# Mutating a nanobody against LSm1

The target was U6 snRNA-associated Sm-like protein LSm1 from Digenea, a member of the Sm-like family of RNA-binding proteins. Its site consisted mostly of strands, with hydrophobic side chains among polar and charged ones.

Target sequence: MPSSENNYPGAASLIQDIGKKMAIIVRGGRVFIGFLRIIDQFGNVVLHNAVERIHVAKKFCDVPQGILLIRGENITIIGELNPEINIDEKLERVSEEEIYKLQQEQTASRKELAKKRAELFAIRGLGFPDFLDIIDDT

Starting nanobody: DVQLVESGGGLVQPGGSLRLSCVASGFTFSNYDMGWVRQAPGKGLEWVSEISKGGSITYADSVKGRFAISRDNAKNTLYLQMNRLKPEDTAVYYCARGEKYQPGVIYAGQGTQVTVSS

Folding the sequences together gives this model.
């Protein structure tokens, strides 16, 4: 019993989140959103109906990814997506083609978009300062 | 969109065999390392086998000598031949492809159920 309780310090907190819509930020700052189906003892997770959320300035696109397995060693932030925030009220949804074009053209606004990502992913149970620090490194 | 569609699962008796297939679309199949990941009931994820774009193959210790991974780049299809199946091989088997520019993010299919039971 004691050893099994100590095997999942971070993963144990996430077991309660199985079935919830989660936002995951990986090394490099890319953001994935989907329904948490699996979490294992190494912090590896599986998302279903996943999208990559890409922001440029006040525009965004959710690019379908399907089922994603994300290795725990590459997760920098994970948390439940705030259901009270309607992103369509805060940002303009654009096409995949447009968001990739804007992403290439973005230089001066990358830092500002990273801060908006943090606000829009107001993730229950996670520290916002760490979220912003990770985005700024990109 | 990347799509991976697994098939070939089913119910089989211990000692039996199954061949899993995974048909891929939405990417240049021959440029990617591919693999199989499984999840037994109530267990975590286990990497079963991988085959690189260059043909290099690895297996989990639990399946070495019993399973054989292969790929057919002309058909965009990944295979897993499973022989001498044991009850502990019961799992959902997922076809997996790595993300080229993001380590640790792996595309998976919907999975195919393999049940080994008498």
């Amino acid at each position: 019993m004691p050893s099994s309780e100590n095997n999942y310090p971070g993963a144990a907190s996430l077991i309660q989140d199985i079935g919830k819509k989660m936002a995951i930020i990986v090394r490099g700052g890319r953001v994935f959103i989907g329904f948490l189906r699996i979490i294992d003892q190494f912090g590896n997770v599986v998302l279903h109906n996943a999208v990559e959320r890409i922001h440029v300035a006040k525009k965004f696109c959710d690019v379908p990814q399907g089922i994603l397995l994300i290795r725990g060693e590459n997760i920098t932030i994970i948390g439940e997506l705030n259901p009270e925030i309607n992103i369509d009220e805060k940002l303009e949804r654009v096409s995949e083609e447009e968001i990739y074009k804007l992403q290439q053209e973005q230089t001066a606004s990358r830092k500002e978009l990273a801060k908006k990502r943090a606000e829009l992913f107001a993730i229950r149970g996670l520290g916002f300062p760490d979220f912003l620090d990770i985005i700024d490194d990109t | 969109d990347v799509q991976l569609v697994e098939s070939g699962g089913g119910l089989v008796q211990p000692g039996g065999s199954l061949r899993l297939s995974c048909v891929a679309s939405g990417f240049t199949f021959s440029n990617y390392d591919m693999g199989w990941v499984r999840q037994a009931p109530g267990k975590g994820l286990e990497w079963v086998s991988e085959i690189s774009k260059g043909g290099s193959i690895t297996y989990a210790d639990s399946v070495k000598g019993r399973f054989a991974i292969s790929r057919d780049n002309a058909k965009n299809t990944l295979y897993l031949q499973m022989n001498r199946l044991k009850p502990e091989d019961t799992a959902v088997y997922y076809c997996a492809r790595g993300e080229k520019y993001q380590p640790g993010v792996i595309y998976a299919g919907q999975g195919t159920q393999v049940t080994v039971s008498s």

All structures and binding outcomes described here were computed, not measured. Residues are numbered sequentially along each chain, without an antibody numbering scheme.

Initially, binder Gly104, Ile106 and Ala108, in the long CDR3 loop, made backbone-to-backbone hydrogen bonds with target Arg71, Leu69 and Ile67, as paired strands do. Binder Val37, Leu45 and Trp47 gathered around target Leu69. Each variant was built on and compared with the template, meaning the best design so far.

## Glycine 104 to asparagine, isoleucine 106 to valine, tyrosine 107 to alanine

Of the starting template and this variant, the better predicted binder was the template. The variant could not be placed reliably. Alanine lacks the ring and hydroxyl with which binder Tyr107 had engaged target Gln65 and Leu68, but any of the mutations could have been responsible.

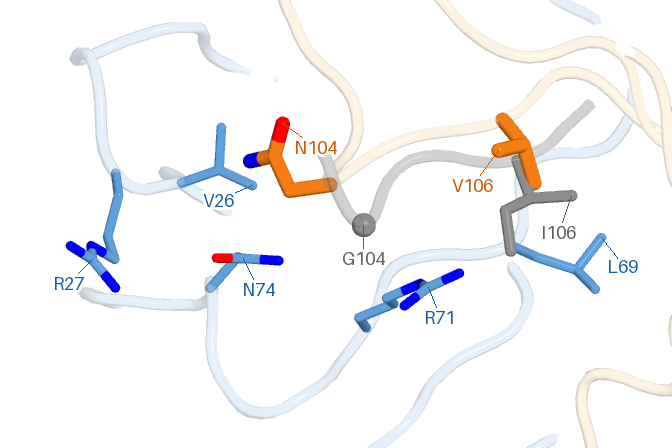
Glycine 104 to asparagine and isoleucine 106 to valine near target Leu69 and Arg71, with old side chains gray, new ones orange and target residues blue. Here and below, any dashes link polar atoms that lie close in one sampled model; the text counts only contacts that most of the models share.

## Glycine 104 to asparagine, valine 105 to leucine, isoleucine 106 to aspartate

Carrying these mutations, the binder was predicted to attach far less firmly. No dependable structure emerged. Binder Ile106 had rested against target Leu69, and a charged aspartate would plausibly be costly to strip of water beside that leucine.

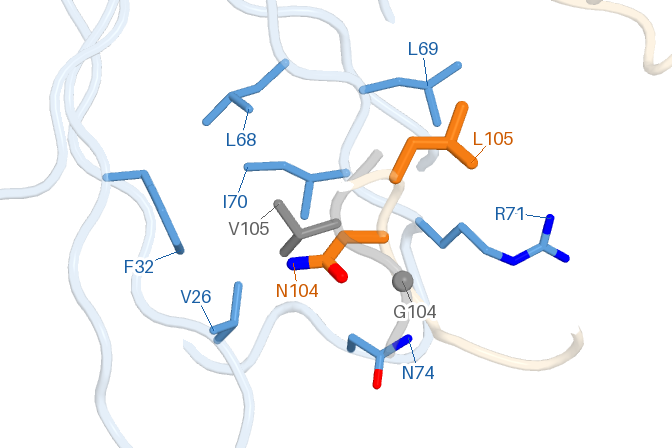
Valine 105 to leucine and glycine 104 to asparagine, overlaid on the template's pose near target Phe32, Ile70 and Arg71.

## Tyrosine 101 to glutamine, glutamine 102 to isoleucine

This variant probably bound worse, according to the prediction, and its placement was uncertain. Binder Tyr101 had only grazed target Arg30, whereas binder Gln102 had hydrogen-bonded to the backbone of target Arg27, which an isoleucine side chain cannot do.

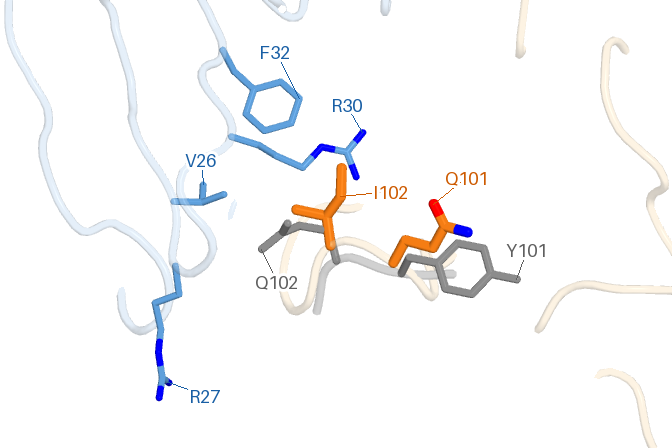
Glutamine 102 to isoleucine and tyrosine 101 to glutamine near target Val26, Arg27 and Arg30.

## Lysine 100 to leucine, valine 105 to isoleucine, isoleucine 106 to tyrosine

Between template and variant, the better predicted binder was the variant by far, and it became the template. Binder Tyr106 kept the backbone bond and packing with target Leu69 and also reached target Arg71. An aromatic ring can lie along an arginine side chain, which may have helped, although no mutation was tested alone.

Binder residue 105 stayed against target Phe32 but traded target Leu68 and Ile70 for Val26, which binder Gln102 released. Binder Leu100 made no lasting contact.

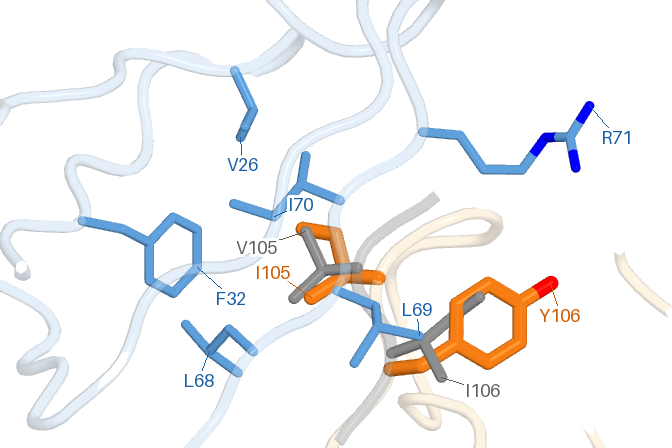
Valine 105 to isoleucine and isoleucine 106 to tyrosine near target Val26, Phe32, Leu69 and Arg71.

## Proline 103 to alanine, glycine 104 to lysine, tyrosine 106 to histidine

With these mutations, the binder was expected to hold far less firmly. Its position was unresolved. Removing proline may have loosened the loop where it had bonded to target Asn74, and lysine may have brought positive charge too near target Arg71.

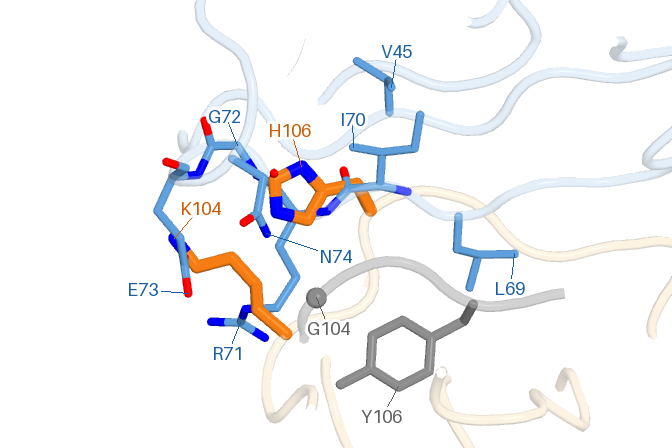
Tyrosine 106 to histidine and glycine 104 to lysine, overlaid on the template's pose near target Leu69, Arg71 and Asn74.

## Glutamate 99 to threonine, glycine 104 to alanine

This variant was predicted to bind far worse. Binder Thr99 lost the glutamate's salt bridge to target Arg30. Binder Ala104 kept the backbone bond to target Arg71 and added packing against Arg71 and Asn74. The lost charge pair, glycine's lost backbone freedom, or both may have outweighed that packing.

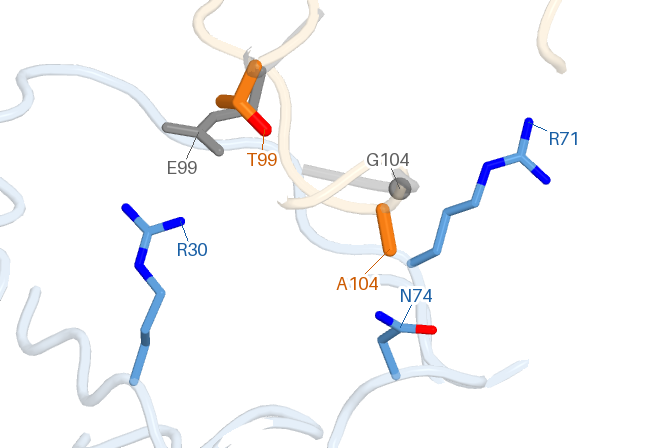
Glycine 104 to alanine and glutamate 99 to threonine near target Arg30, Arg71 and Asn74.

## Glutamine 102 to tyrosine, glycine 104 to leucine

Of the two, template and variant, the template was computed to be much the better binder. Binder Tyr102 lost the hydrogen bond to target Arg27. Binder Leu104 gave up the backbone bond to target Arg71 and engaged target Asn74, which binder Pro103 released. The bulkier residues apparently shifted the loop.

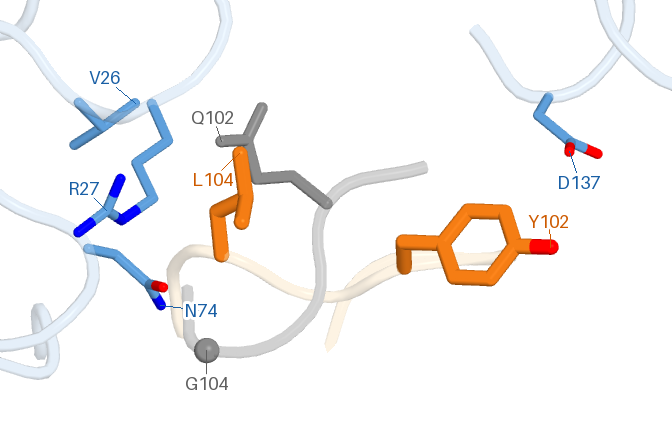
Glycine 104 to leucine and glutamine 102 to tyrosine near target Arg27 and Asn74, with the template overlaid on the variant's pose.

## Serine 56 to glycine, tyrosine 106 to aspartate

Carrying this pair, the binder was predicted to attach much less firmly, and it had no trustworthy placement. Binder Ser56 had made no stable contact, so the likelier cause was replacing the ring against target Leu69 and Arg71 with a small charged group. A nearby arginine did not ensure that an acid would fit.

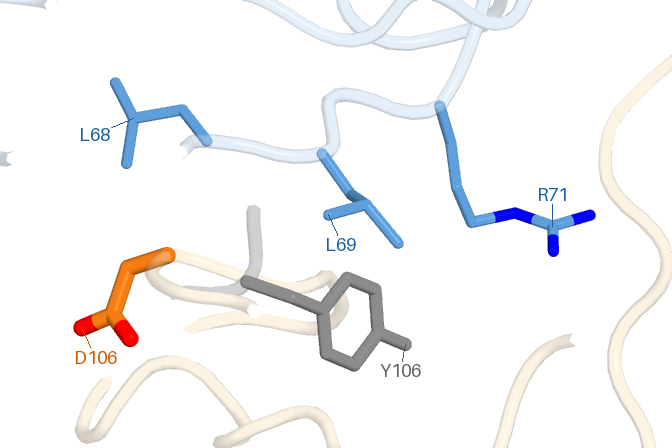
Tyrosine 106 to aspartate, overlaid on the template's pose near target Leu69 and Arg71.

## Glycine 104 to serine, tyrosine 107 to leucine

This variant was expected to bind worse. Binder Ser104 kept its backbone bond, packed against target Arg71 and Asn74, and hydrogen-bonded to Asn74, but binder Pro103 lost its own bond to that residue. Binder Leu107 lost the bond to target Gln65 and only skimmed the surface. Serine's new bond thus looked more like an exchange than a gain.

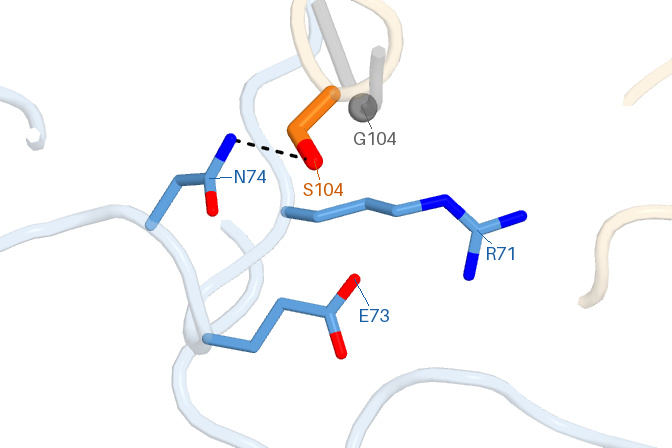
Glycine 104 to serine near target Arg71, Glu73 and Asn74.

## Glutamine 102 to glutamate, tyrosine 106 to methionine

Between this variant and the template, predicted binding strongly favored the template. Binder Glu102 lay against target Arg30 without a salt bridge and lost the bond to target Arg27's backbone, perhaps because glutamate lacks glutamine's hydrogen-bond donor. Binder Met106 held target Leu69 but not Arg71, and binder Pro103 lost its bond to target Asn74.

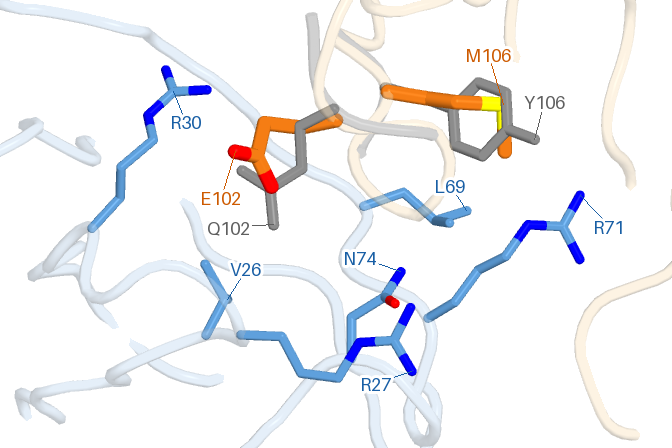
Tyrosine 106 to methionine and glutamine 102 to glutamate near target Arg27, Arg30, Leu69 and Arg71.

## Isoleucine 105 to tryptophan, tyrosine 106 to arginine

With these mutations, the binder's computed attachment was far weaker. Lacking a reliable structure, the reasons remained conjecture: tryptophan may have been too large beside target Val26 and Phe32, and arginine may have been repelled by target Arg71.

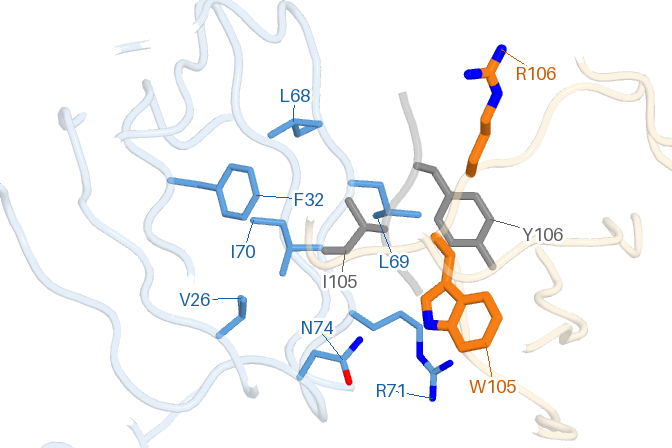
Isoleucine 105 to tryptophan and tyrosine 106 to arginine near target Val26, Phe32 and Arg71.

## Isoleucine 105 to threonine, tyrosine 106 to aspartate

This variant bound far worse in the prediction and found no convincing position. Both mutations put smaller, more polar side chains where the binder had met hydrophobic target residues such as Phe32 and Leu69, probably reducing the oily surface hidden from water.

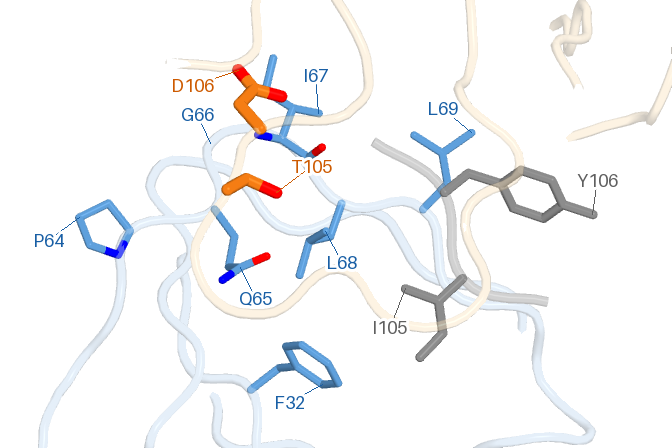
Isoleucine 105 to threonine and tyrosine 106 to aspartate, overlaid on the template's pose near target Phe32, Leu68 and Leu69.

## Isoleucine 105 to valine, tyrosine 107 to threonine

Of template and variant, the better predicted binder was the variant, which became the template with Leu100 and Tyr106 retained. The restored binder Val105 sat against target Phe32 and Ile70, while binder Thr107 only brushed target Gln65, Ile67 and Leu68.

Elsewhere, target Arg30 gained packing from binder Glu99 and a hydrogen bond from binder Leu100's backbone, and binder Gln102 regained target Val26. However, binder Tyr106 stopped packing against target Leu69 and Arg71, and binder Leu45 left target Ile38. The loop may have settled more favorably around Arg30, though neither mutation could be credited alone.

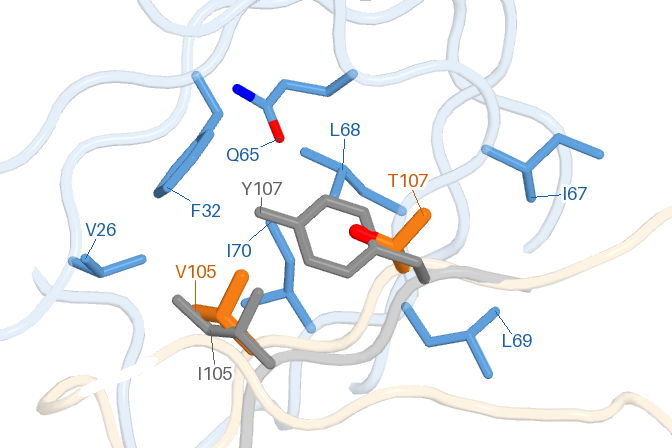
Isoleucine 105 to valine and tyrosine 107 to threonine near target Phe32, Gln65, Leu68 and Ile70.

## Lysine 53 to tyrosine, leucine 100 to proline, threonine 107 to tyrosine

Carrying these mutations, the binder was expected to attach less firmly. Binder Tyr107 engaged target Gln65 again, binder Tyr106 regained target Arg71, and binder Tyr53 found no consistent partner. Binder Pro100 lost the backbone bond to target Arg30, possibly because proline restricts backbone shape.

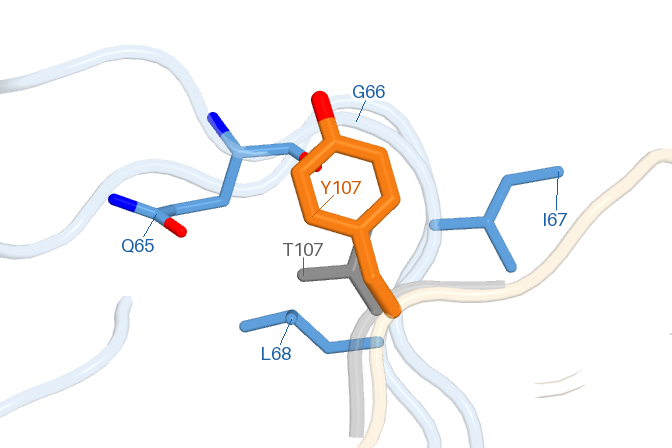
Threonine 107 to tyrosine near target Gln65, Ile67 and Leu68.

## Proline 103 to glutamate, glycine 104 to glutamate

This variant was computed to bind far worse. Both positions kept their backbone bonds, and binder Glu104 even formed a salt bridge with target Arg71. It also approached the negative charge of target Glu73, however, and binder Leu100 lost its bond to target Arg30. Repulsion and altered loop geometry may have outweighed the new charge pair.

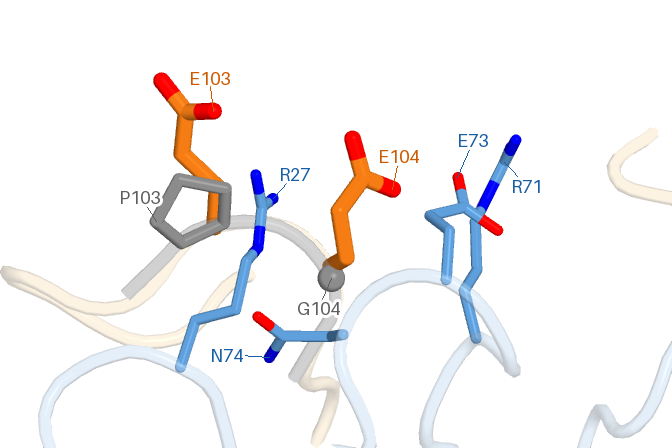
Glycine 104 to glutamate and proline 103 to glutamate near target Arg71, Glu73 and Asn74.

## Glutamine 102 to tyrosine, glycine 104 to leucine, tyrosine 106 to aspartate

Of this variant and the template, the template was by far the better predicted binder. The variant's contacts could not be assigned, but the mutated positions had hydrogen-bonded to the target backbone at Arg27, Arg71 and Leu69, and each mutation had already appeared in a disfavored variant.

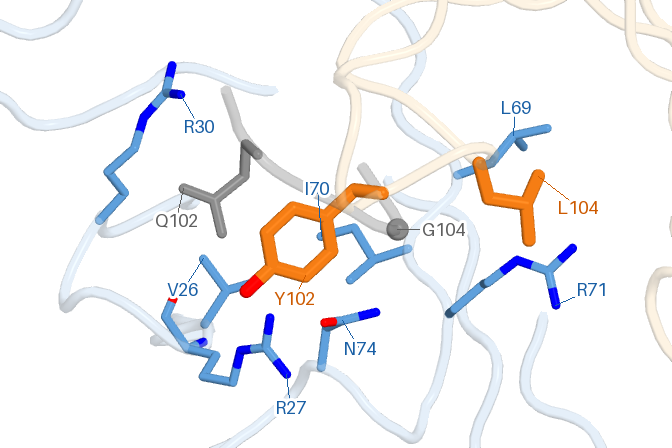
Glycine 104 to leucine and glutamine 102 to tyrosine, overlaid on the template's pose near target Arg27, Arg30 and Arg71.

## Leucine 100 to lysine, glutamine 102 to histidine, threonine 107 to tyrosine

With these mutations, the binder was predicted to hold far less firmly. Binder Lys100 and His102 lost the hydrogen bonds to target Arg30 and Arg27, respectively, while binder Glu99 and Leu45 lost packing against target Arg30 and Val46. Binder Tyr106 and Tyr107 recovered their earlier contacts, which apparently did not compensate.

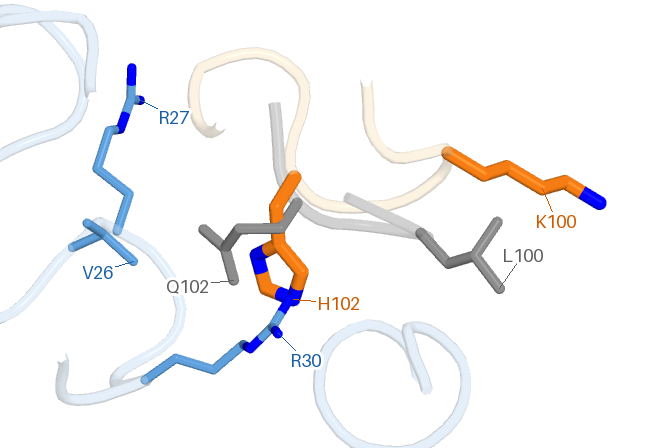
Glutamine 102 to histidine and leucine 100 to lysine near target Val26, Arg27 and Arg30.

## Glutamate 50 to tryptophan, glycine 104 to tyrosine

This variant probably bound worse, by the prediction. Binder Trp50 made no persistent contact. Binder Tyr104 kept its backbone bond and lay against target Arg71, Glu73 and Asn74, and binder Tyr106 and Gln110 also gained packing. Yet binder Leu100 lost its bond to target Arg30 and binder Leu45 left target Val46, losses that may have mattered more.

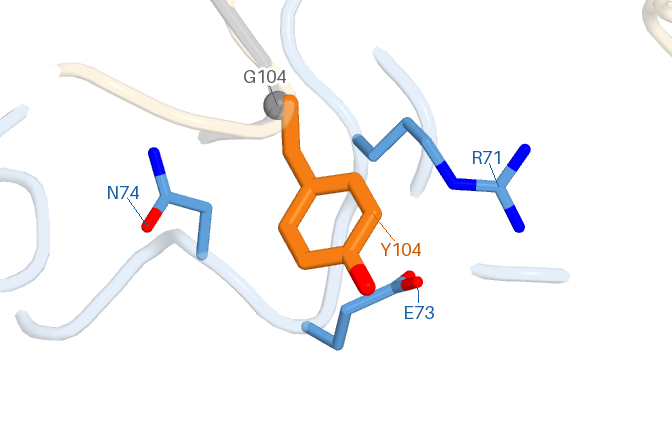
Glycine 104 to tyrosine near target Arg71, Glu73 and Asn74.

## The resulting design and the target's preferences

The best design overall carried lysine 100 to leucine, isoleucine 106 to tyrosine and tyrosine 107 to threonine. It was predicted to bind far better than the starting nanobody, with a confidently modelled interface.

Final sequence: DVQLVESGGGLVQPGGSLRLSCVASGFTFSNYDMGWVRQAPGKGLEWVSEISKGGSITYADSVKGRFAISRDNAKNTLYLQMNRLKPEDTAVYYCARGELYQPGVYTAGQGTQVTVSS

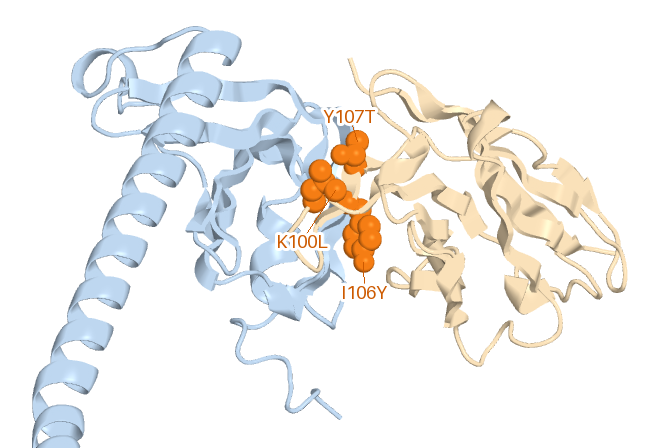
The whole final complex, with the target pale blue, the binder pale orange and side chains that differ from the start as orange spheres.

The predictions favored a binder whose backbone at 104, 106 and 108 paired with target Arg71, Leu69 and Ile67. Along that stretch they preferred glycine at 104, a modest branched hydrophobic residue at 105 against target Phe32, and tyrosine at 106, although the ring's final contacts did not explain that preference. Position 107 needed no large ring, since threonine served well alongside Val105.

They also favored a polar anchor, with binder Glu99 and the backbone of Leu100 holding target Arg30, binder Gln102 bonding to target Arg27, and the backbone of binder Pro103 bonding to target Asn74. Binder Val37, Gln39, Leu45 and Trp47 supplied framework contacts but were never varied.

Because mutations always came in groups, the warnings for single positions remained inferences. The predictions argued against aspartate or arginine at 106, very bulky or polar residues at 105, and giving up Glu99 or Gln102. Most consistently, they disfavored every variant that replaced Gly104, even when the new side chain added contacts.